Substitutions in a nanobody against a cupin domain protein

The target was a cupin type-2 domain-containing protein from unclassified Candidatus Rokubacteria.

Target sequence, possibly one domain of the protein: MHYRGGDLEVMVVEVAAERSLTDPMLQGQSSWHLVLEGQALFEVGGARWELLPDESLRLETATPYTIVNPSPTRLRVLSVVSGPRGVECEGGL

Starting nanobody, numbered sequentially and not by an antibody scheme: EVQLVESGGGLVQTGDSLRLSCAASGSTSGITIAAWFRQAPGKQRELVARVFRSGNTEYADFAKVRFTISRDTAKQTVYLQMSSLRPEDTAVYYCAVLAGGRDYWGQGTQVTVSS

Predicted starting complex, target first:
Amino acid sequence: MHYRGGDLEVMVVEVAAERSLTDPMLQGQSSWHLVLEGQALFEVGGARWELLPDESLRLETATPYTIVNPSPTRLRVLSVVSGPRGVECEGGL
Amino acid sequence: EVQLVESGGGLVQTGDSLRLSCAASGSTSGITIAAWFRQAPGKQRELVARVFRSGNTEYADFAKVRFTISRDTAKQTVYLQMSSLRPEDTAVYYCAVLAGGRDYWGQGTQVTVSS
């Protein structure tokens, strides 16, 4: 699922077993991430945060991050990113 | 619980090679990722490399050519082989593992590369 509206972009990010994605959205000033399925390890500025299903993490600045899937099963994360003003895209409204 | 002990750091010259070791003890059967991070003075700690339980590896861009992470499952030890060392590689190197949903860190080993 992928939605853009105003200064927000909403997507479901999938990370394959034992893989990572680095800063998959190089955009806004803040982002919010909610684990839907699996186990996520977020690496942010040298710190590491584990998230389980229904747990979330908010990043208040455009700080580079990596989403790591340490498990042998697929990871799915709902990500909400605040993008630059004036970028709009309709998807699934 | 997991305990990590790093070793193998030291003072070396530009162009040298060095192998770091990280011995894990305790409840090690639950380790799903082992990794090396480094922190230079005044900088944030950064990933160098990681290895997953399956043996899959991932590297930071600066490390892809010059560094190799590996593990010896019989010894429960993770290695970082560093070659073609540069002054920019000077840092404290930390071993870290994720086990049972908890993040464990060693105390670090100093690597100093002189020009």

All structures and changes in binding described here were computed by a predictive model, not measured at the bench.

The first mutant was Leu98Trp + Gly101Tyr, both in CDR3. Leu98 had rested against the target's Leu41 and Pro70, while Gly101 had grazed its Gln39 and Glu50. The mutant scored far below the starting design, which remained the parent for the next substitutions. The model could not place it reliably on the target. Two large aromatic rings may have overcrowded this part of the interface, although neither was tried alone.

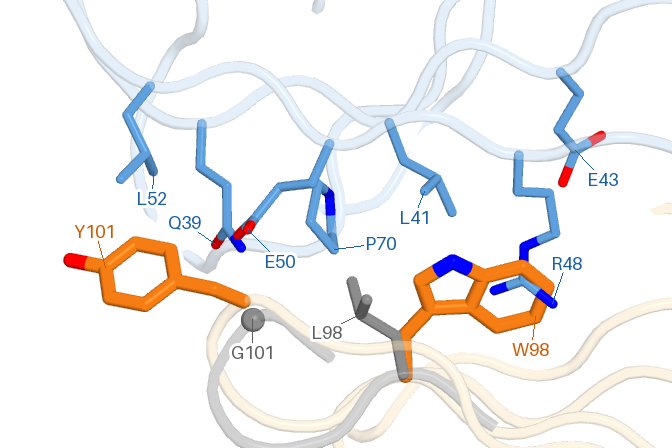
Leu98Trp + Gly101Tyr overlaid on the parent's pose, with old side chains in gray, new ones in orange and target residues, including Gln39, Leu41, Glu50 and Pro70, in blue. These views use one predicted model apiece and draw its polar contacts as dashes; some don't hold up in repeat predictions, and the text doesn't count them.

Phe52Leu + Glu58Leu changed CDR2. The Phe52 ring had lain across the target's Glu18, Arg19, Val68 and Pro70, and Glu58 had hydrogen-bonded to both the backbone and side chain of target Ser20. The pair was predicted to destabilize the complex greatly, and no dependable binding mode emerged. Leucine covers less surface than phenylalanine and its side chain cannot form hydrogen bonds, so either substitution could have been responsible.

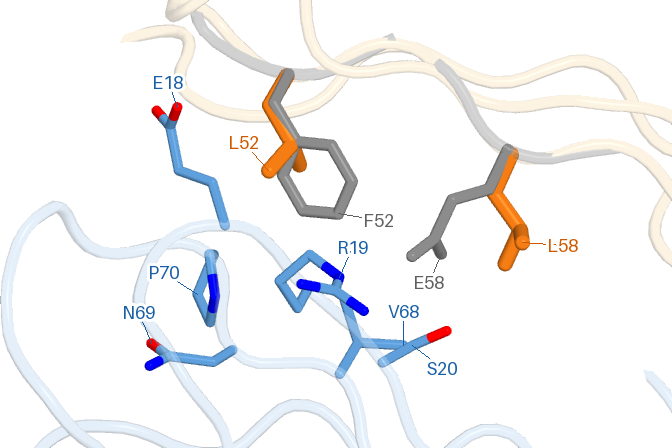
Phe52Leu + Glu58Leu overlaid on the parent's pose, near target Glu18, Arg19, Ser20, Val68 and Pro70.

Ile33Leu altered a CDR1 residue that sat against the target's Pro70. This mutant was superior by the score and became the parent. Leu33 leaned on the same proline, so the contacts did not explain the gain. Moving the branch one carbon farther from the backbone may have let an equally hydrophobic side chain fit more comfortably.

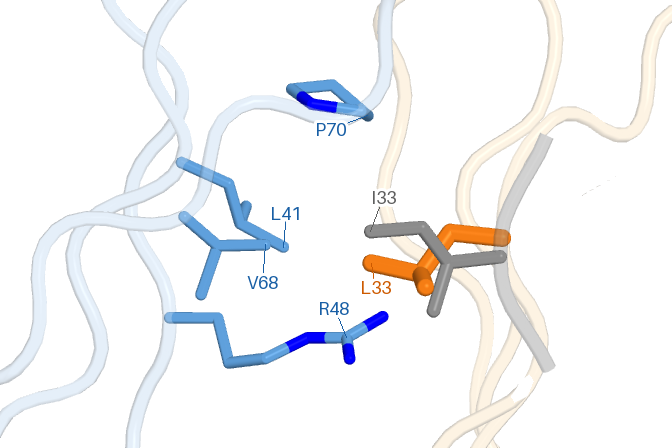
Ile33Leu among target Leu41, Arg48, Val68 and Pro70.

Val97Asp put an acid in CDR3, where valine had only brushed the target's Arg48. By the model, the mutant was far less likely to bind than the parent. It had no convincing position on the target, despite the apparent chance of a salt bridge. Valine may have mattered mainly for the nanobody's own packing, where a partly buried charge would be costly.

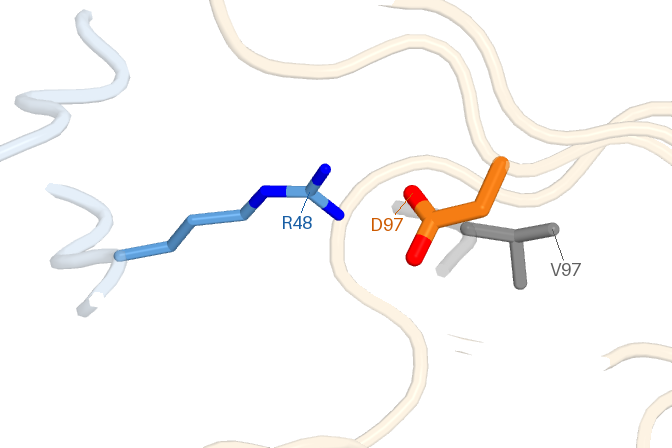
Val97Asp beside target Arg48.

Leu33Tyr + Asp103Asn involved both CDR1 and CDR3. Leu33 had contacted target Pro70, and Asp103 had lain against target Arg48 and formed a salt bridge with it. The result was expected to be a much weaker binder, and its placement was uncertain. Tyrosine may have been too bulky, and asparagine removed the charge of the salt bridge, but their effects could not be separated.

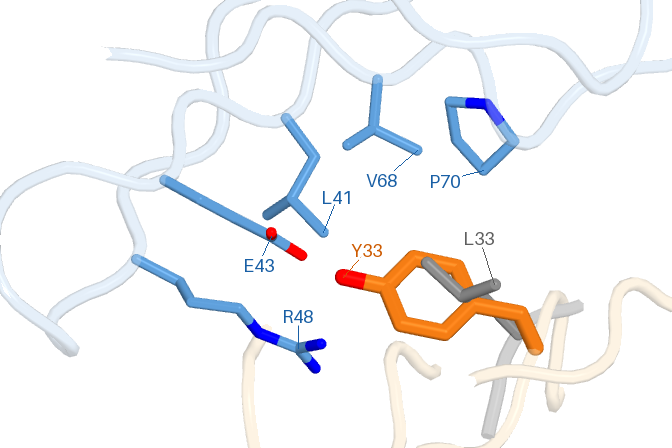
Leu33Tyr overlaid on the parent's pose, with target Leu41, Glu43, Arg48, Val68 and Pro70.

Thr32Tyr + Leu33Gly changed neighbors in CDR1. Both had touched the target's Pro70, Thr32 only lightly. The mutant scored below the parent. Tyr32 settled against that proline and hydrogen-bonded to target Gln39 and Glu50, but Gly33 made no lasting contact, and the nanobody's Arg45 lost a hydrogen bond to the backbone of target Gly46. The new polar contacts apparently did not repay the loss of leucine's packing or the flexibility that glycine introduced.

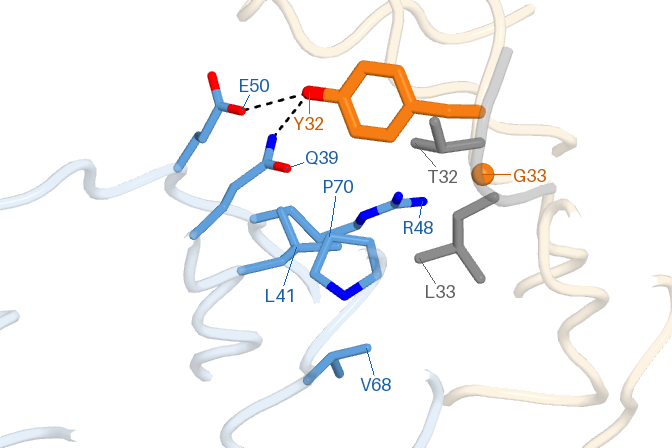
Thr32Tyr + Leu33Gly near target Gln39, Leu41, Glu50 and Pro70.

Glu58Gln exchanged an acid for an amide at the CDR2 position that hydrogen-bonded to the backbone and side chain of target Ser20. This alone was predicted to destabilize the complex severely, and the model found no trustworthy arrangement of the two proteins. A carboxylate accepts hydrogen bonds through both oxygens, whereas glutamine replaces one with a donor and has no charge. The site probably depended on that chemistry, perhaps helped by the nearby target Arg19.

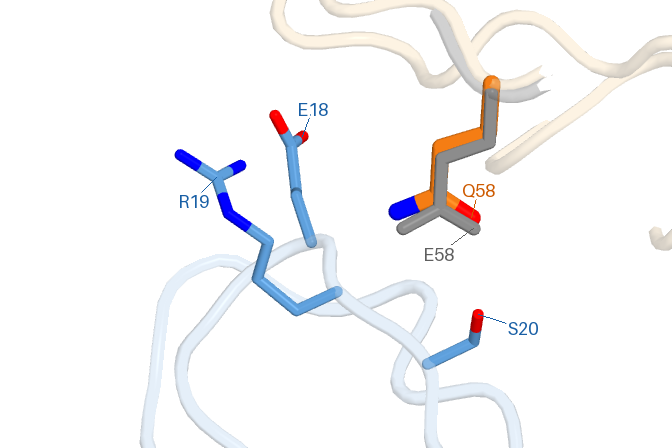
Glu58Gln overlaid on the parent's pose, beside target Glu18, Arg19 and Ser20.

Ala34Met + Gly101Ala enlarged two small residues. Ala34 in CDR1 had no persistent contact with the target, and Gly101 in CDR3 had skimmed target Gln39 and Glu50. The mutant was more likely to bind, by the model, and both substitutions were carried forward. Met34 likewise made no lasting contact, Ala101 added a light touch on target Leu52, and the backbone of the nanobody's Gly100 gained a hydrogen bond to target Gln39. Alanine may have steadied the loop, or methionine may have improved internal packing; neither could be credited alone.

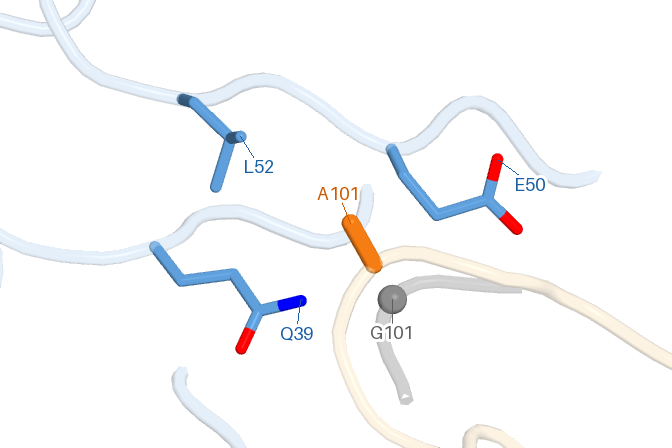
Gly101Ala with target Gln39, Glu50 and Leu52.

Phe52Asp + Gly100Asn came next. Phe52 had covered the target's Glu18, Val68 and Pro70, and Gly100 had supplied the backbone hydrogen bond to its Gln39. The mutant was far inferior by the score and could not be positioned with confidence. Aspartate would have removed hydrophobic contact and brought a negative charge toward target Glu18, while asparagine might have distorted CDR3.

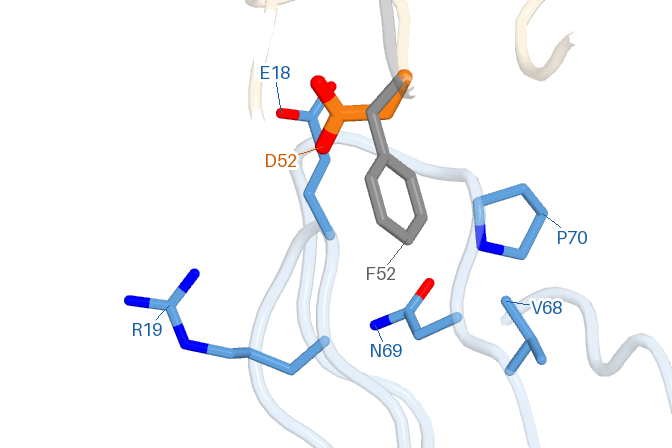
Phe52Asp overlaid on the parent's pose, facing target Glu18, Arg19, Val68 and Pro70.

Thr32Phe + Asn56His introduced rings into CDR1 and CDR2. Thr32 had just reached target Pro70, and Asn56 had hydrogen-bonded to the backbone of target Glu18. This mutant scored far below the parent. Phe32 pressed against the proline, and His56 lay on target Arg19 without the old hydrogen bond. Elsewhere, the nanobody's Arg50 lost its hydrogen bond to target Ser20, and its Leu98 lost packing against target Leu41. The rings may have made their contacts by shifting the nanobody away from more useful ones.

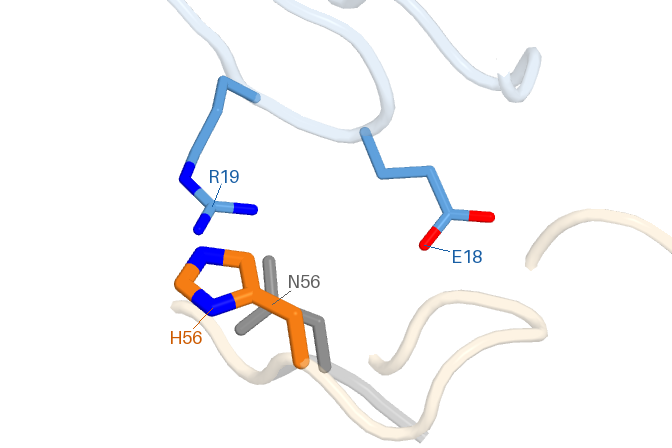
Asn56His next to target Glu18 and Arg19.

Thr32Arg + Phe52Leu replaced the threonine at the edge of target Pro70 and the ring lying over target Glu18, Val68 and Pro70. A much weaker binder was expected, and the model settled on no clear complex. Both mutants containing Phe52Leu had now fared badly, suggesting that leucine could not stand in for the flat ring, although each had carried a second substitution.

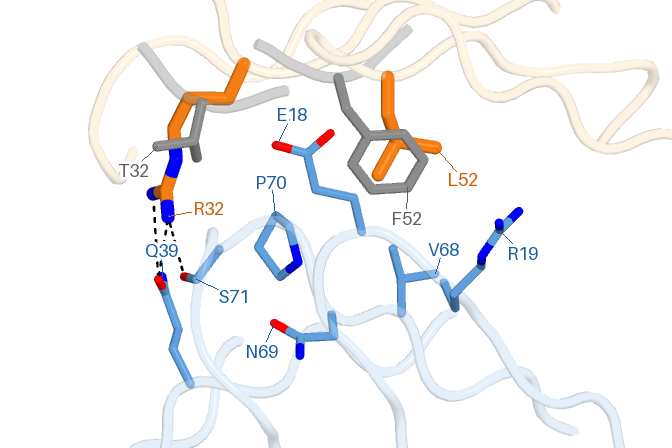
Thr32Arg + Phe52Leu near target Glu18, Arg19, Gln39, Val68 and Pro70.

Leu33Phe changed a residue that, in the current parent, lightly touched the target's Leu41, Arg48, Val68 and Pro70. It made the nanobody far less likely to bind, by the model, and left its orientation unresolved. Light contacts evidently did not mean spare room. Together with the tyrosine and glycine mutants, this suggested a space suited to a medium-sized aliphatic side chain.

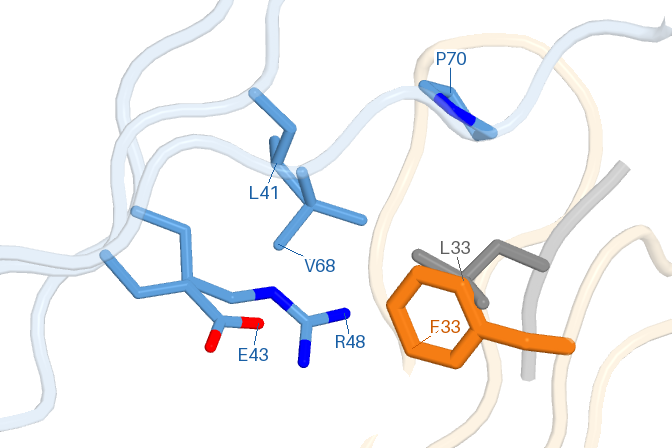
Leu33Phe among target Leu41, Glu43, Arg48, Val68 and Pro70.

Arg53Tyr + Asn56Leu altered two CDR2 residues near target Glu18, which Arg53 had grazed and whose backbone Asn56 had hydrogen-bonded. The mutant scored about level with the parent and was not adopted. The backbone of Tyr53 formed a hydrogen bond to that glutamate, while Leu56 only brushed it and target Arg19. One bond may have compensated for the other, or neither position contributed much.

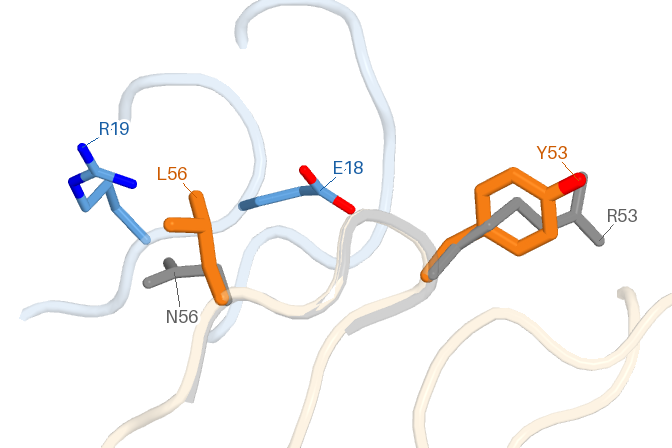
Arg53Tyr + Asn56Leu beside target Glu18 and Arg19.

Arg50Asn + Glu58Asp shortened two CDR2 side chains. Arg50 had formed a salt bridge with the target's Glu43, hydrogen-bonded to its Ser20 and rested on its Val68. Glu58 had held the same serine by backbone and side chain. The pair was predicted to destabilize the complex greatly. Asn50 hydrogen-bonded to target Glu43 and Asp58 to target Ser20, but the salt bridge, the valine contact and the bond to the serine backbone were gone. Polarity alone seemed insufficient without the original reach and charge pairing.

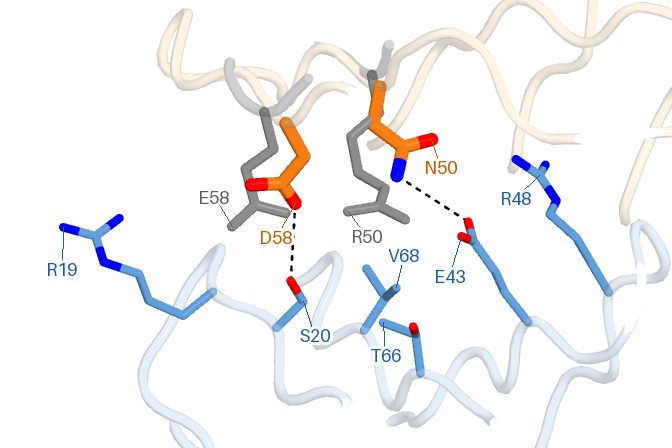
Arg50Asn + Glu58Asp with target Ser20, Glu43 and Val68 among the surrounding residues.

Phe52Trp + Ala101Asn enlarged the ring that lay on target Glu18, Val68 and Pro70, along with the alanine that skimmed target Gln39, Glu50 and Leu52. By the score the mutant was far inferior, and it yielded no reliable binding geometry. Tryptophan may have been too large for a site that fitted phenylalanine, although asparagine could also have disturbed CDR3.

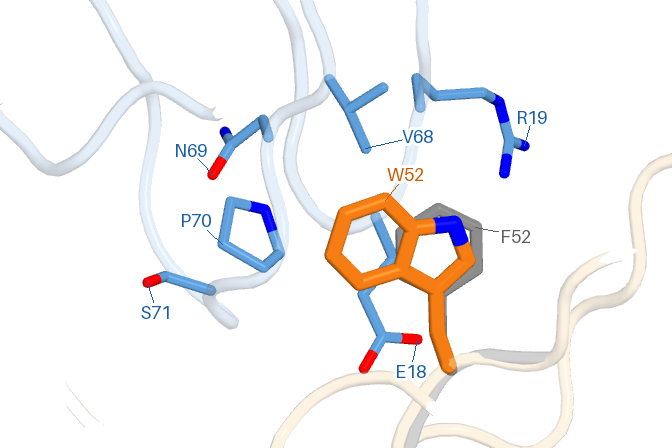
Phe52Trp overlaid on the parent's pose, against target Glu18, Arg19, Val68 and Pro70.

Arg53Lys + Asp103Thr kept a positive charge in CDR2 and removed a negative one from CDR3. Arg53 had made glancing contact with target Glu18. Asp103 had lain against target Arg48 and Glu50, forming a salt bridge with the first but sitting close to the like charge of the second. The mutant was expected to be a stronger binder and became the parent. Thr103 stayed against target Arg48, hydrogen-bonded to both residues, and added a bond from its backbone to target Glu50, while Lys53 remained peripheral. Elsewhere in the nanobody, Leu33 closed onto target Pro70, Phe37 and Trp105 lost their packing against target Arg48, and Arg50 came near that arginine's like charge. Trading repulsion for hydrogen bonds at position 103 plausibly outweighed the costs, although that substitution was not tried alone.

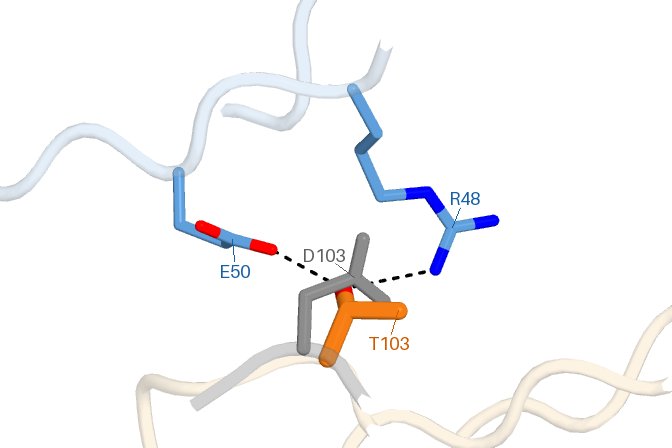
Asp103Thr with target Arg48 and Glu50.

Arg50Tyr + Leu98Ile replaced the arginine that paired with target Glu43 and lay on target Val68, and the leucine that contacted target Leu41 and Pro70. The mutant scored far below the parent, with no well-defined complex. Losing the salt bridge was a likely cause, consistent with the earlier Arg50Asn mutant, but isoleucine's different branching may also have spoiled the hydrophobic fit.

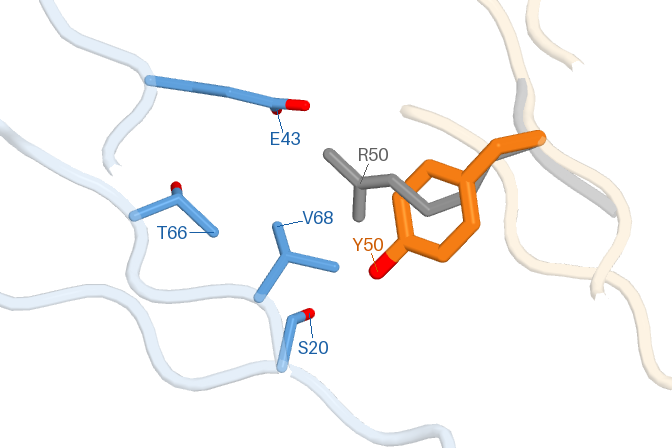
Arg50Tyr overlaid on the parent's pose, near target Ser20, Glu43, Thr66 and Val68.

The best design overall carried Ile33Leu + Ala34Met + Arg53Lys + Gly101Ala + Asp103Thr. It scored far above the starting nanobody, and its interface was predicted with confidence.

Final sequence: EVQLVESGGGLVQTGDSLRLSCAASGSTSGITLMAWFRQAPGKQRELVARVFKSGNTEYADFAKVRFTISRDTAKQTVYLQMSSLRPEDTAVYYCAVLAGARTYWGQGTQVTVSS

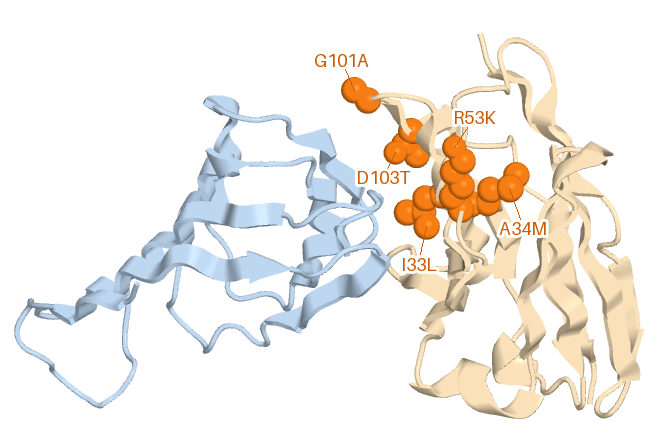
The whole final complex, with the target in pale blue, the nanobody in pale orange and the side chains that differ from the start as orange spheres.

Taken together, the predictions favored keeping the main CDR2 contacts: Arg50 for the charge and length to reach target Glu43 and Val68, Phe52 for a flat ring across target Glu18, Arg19, Val68 and Pro70, and Glu58 for a carboxylate at target Ser20. Only Glu58 was tested by itself. They also favored medium-sized aliphatic residues around target Pro70, with leucine at nanobody positions 33 and 98. Other contacts came from residues never varied, including Ser54 with target Glu18 and the framework's Phe37, Gln44 and Arg45 with target Glu43, Gly45 and Gly46, respectively.

In CDR3, the favored design had small residues at positions 100 and 101, beside target Gln39 and Leu52, and a neutral hydrogen-bonding threonine at 103, facing the oppositely charged target Arg48 and Glu50. The clearest things to avoid were an aromatic ring at nanobody position 33, aspartate at 97 and loss of the acid at 58. Paired substitutions also argued against replacing Arg50, Phe52 or Leu98. Overall, the predictions favored modest adjustments of shape and charge around these anchors over the addition of bulky rings.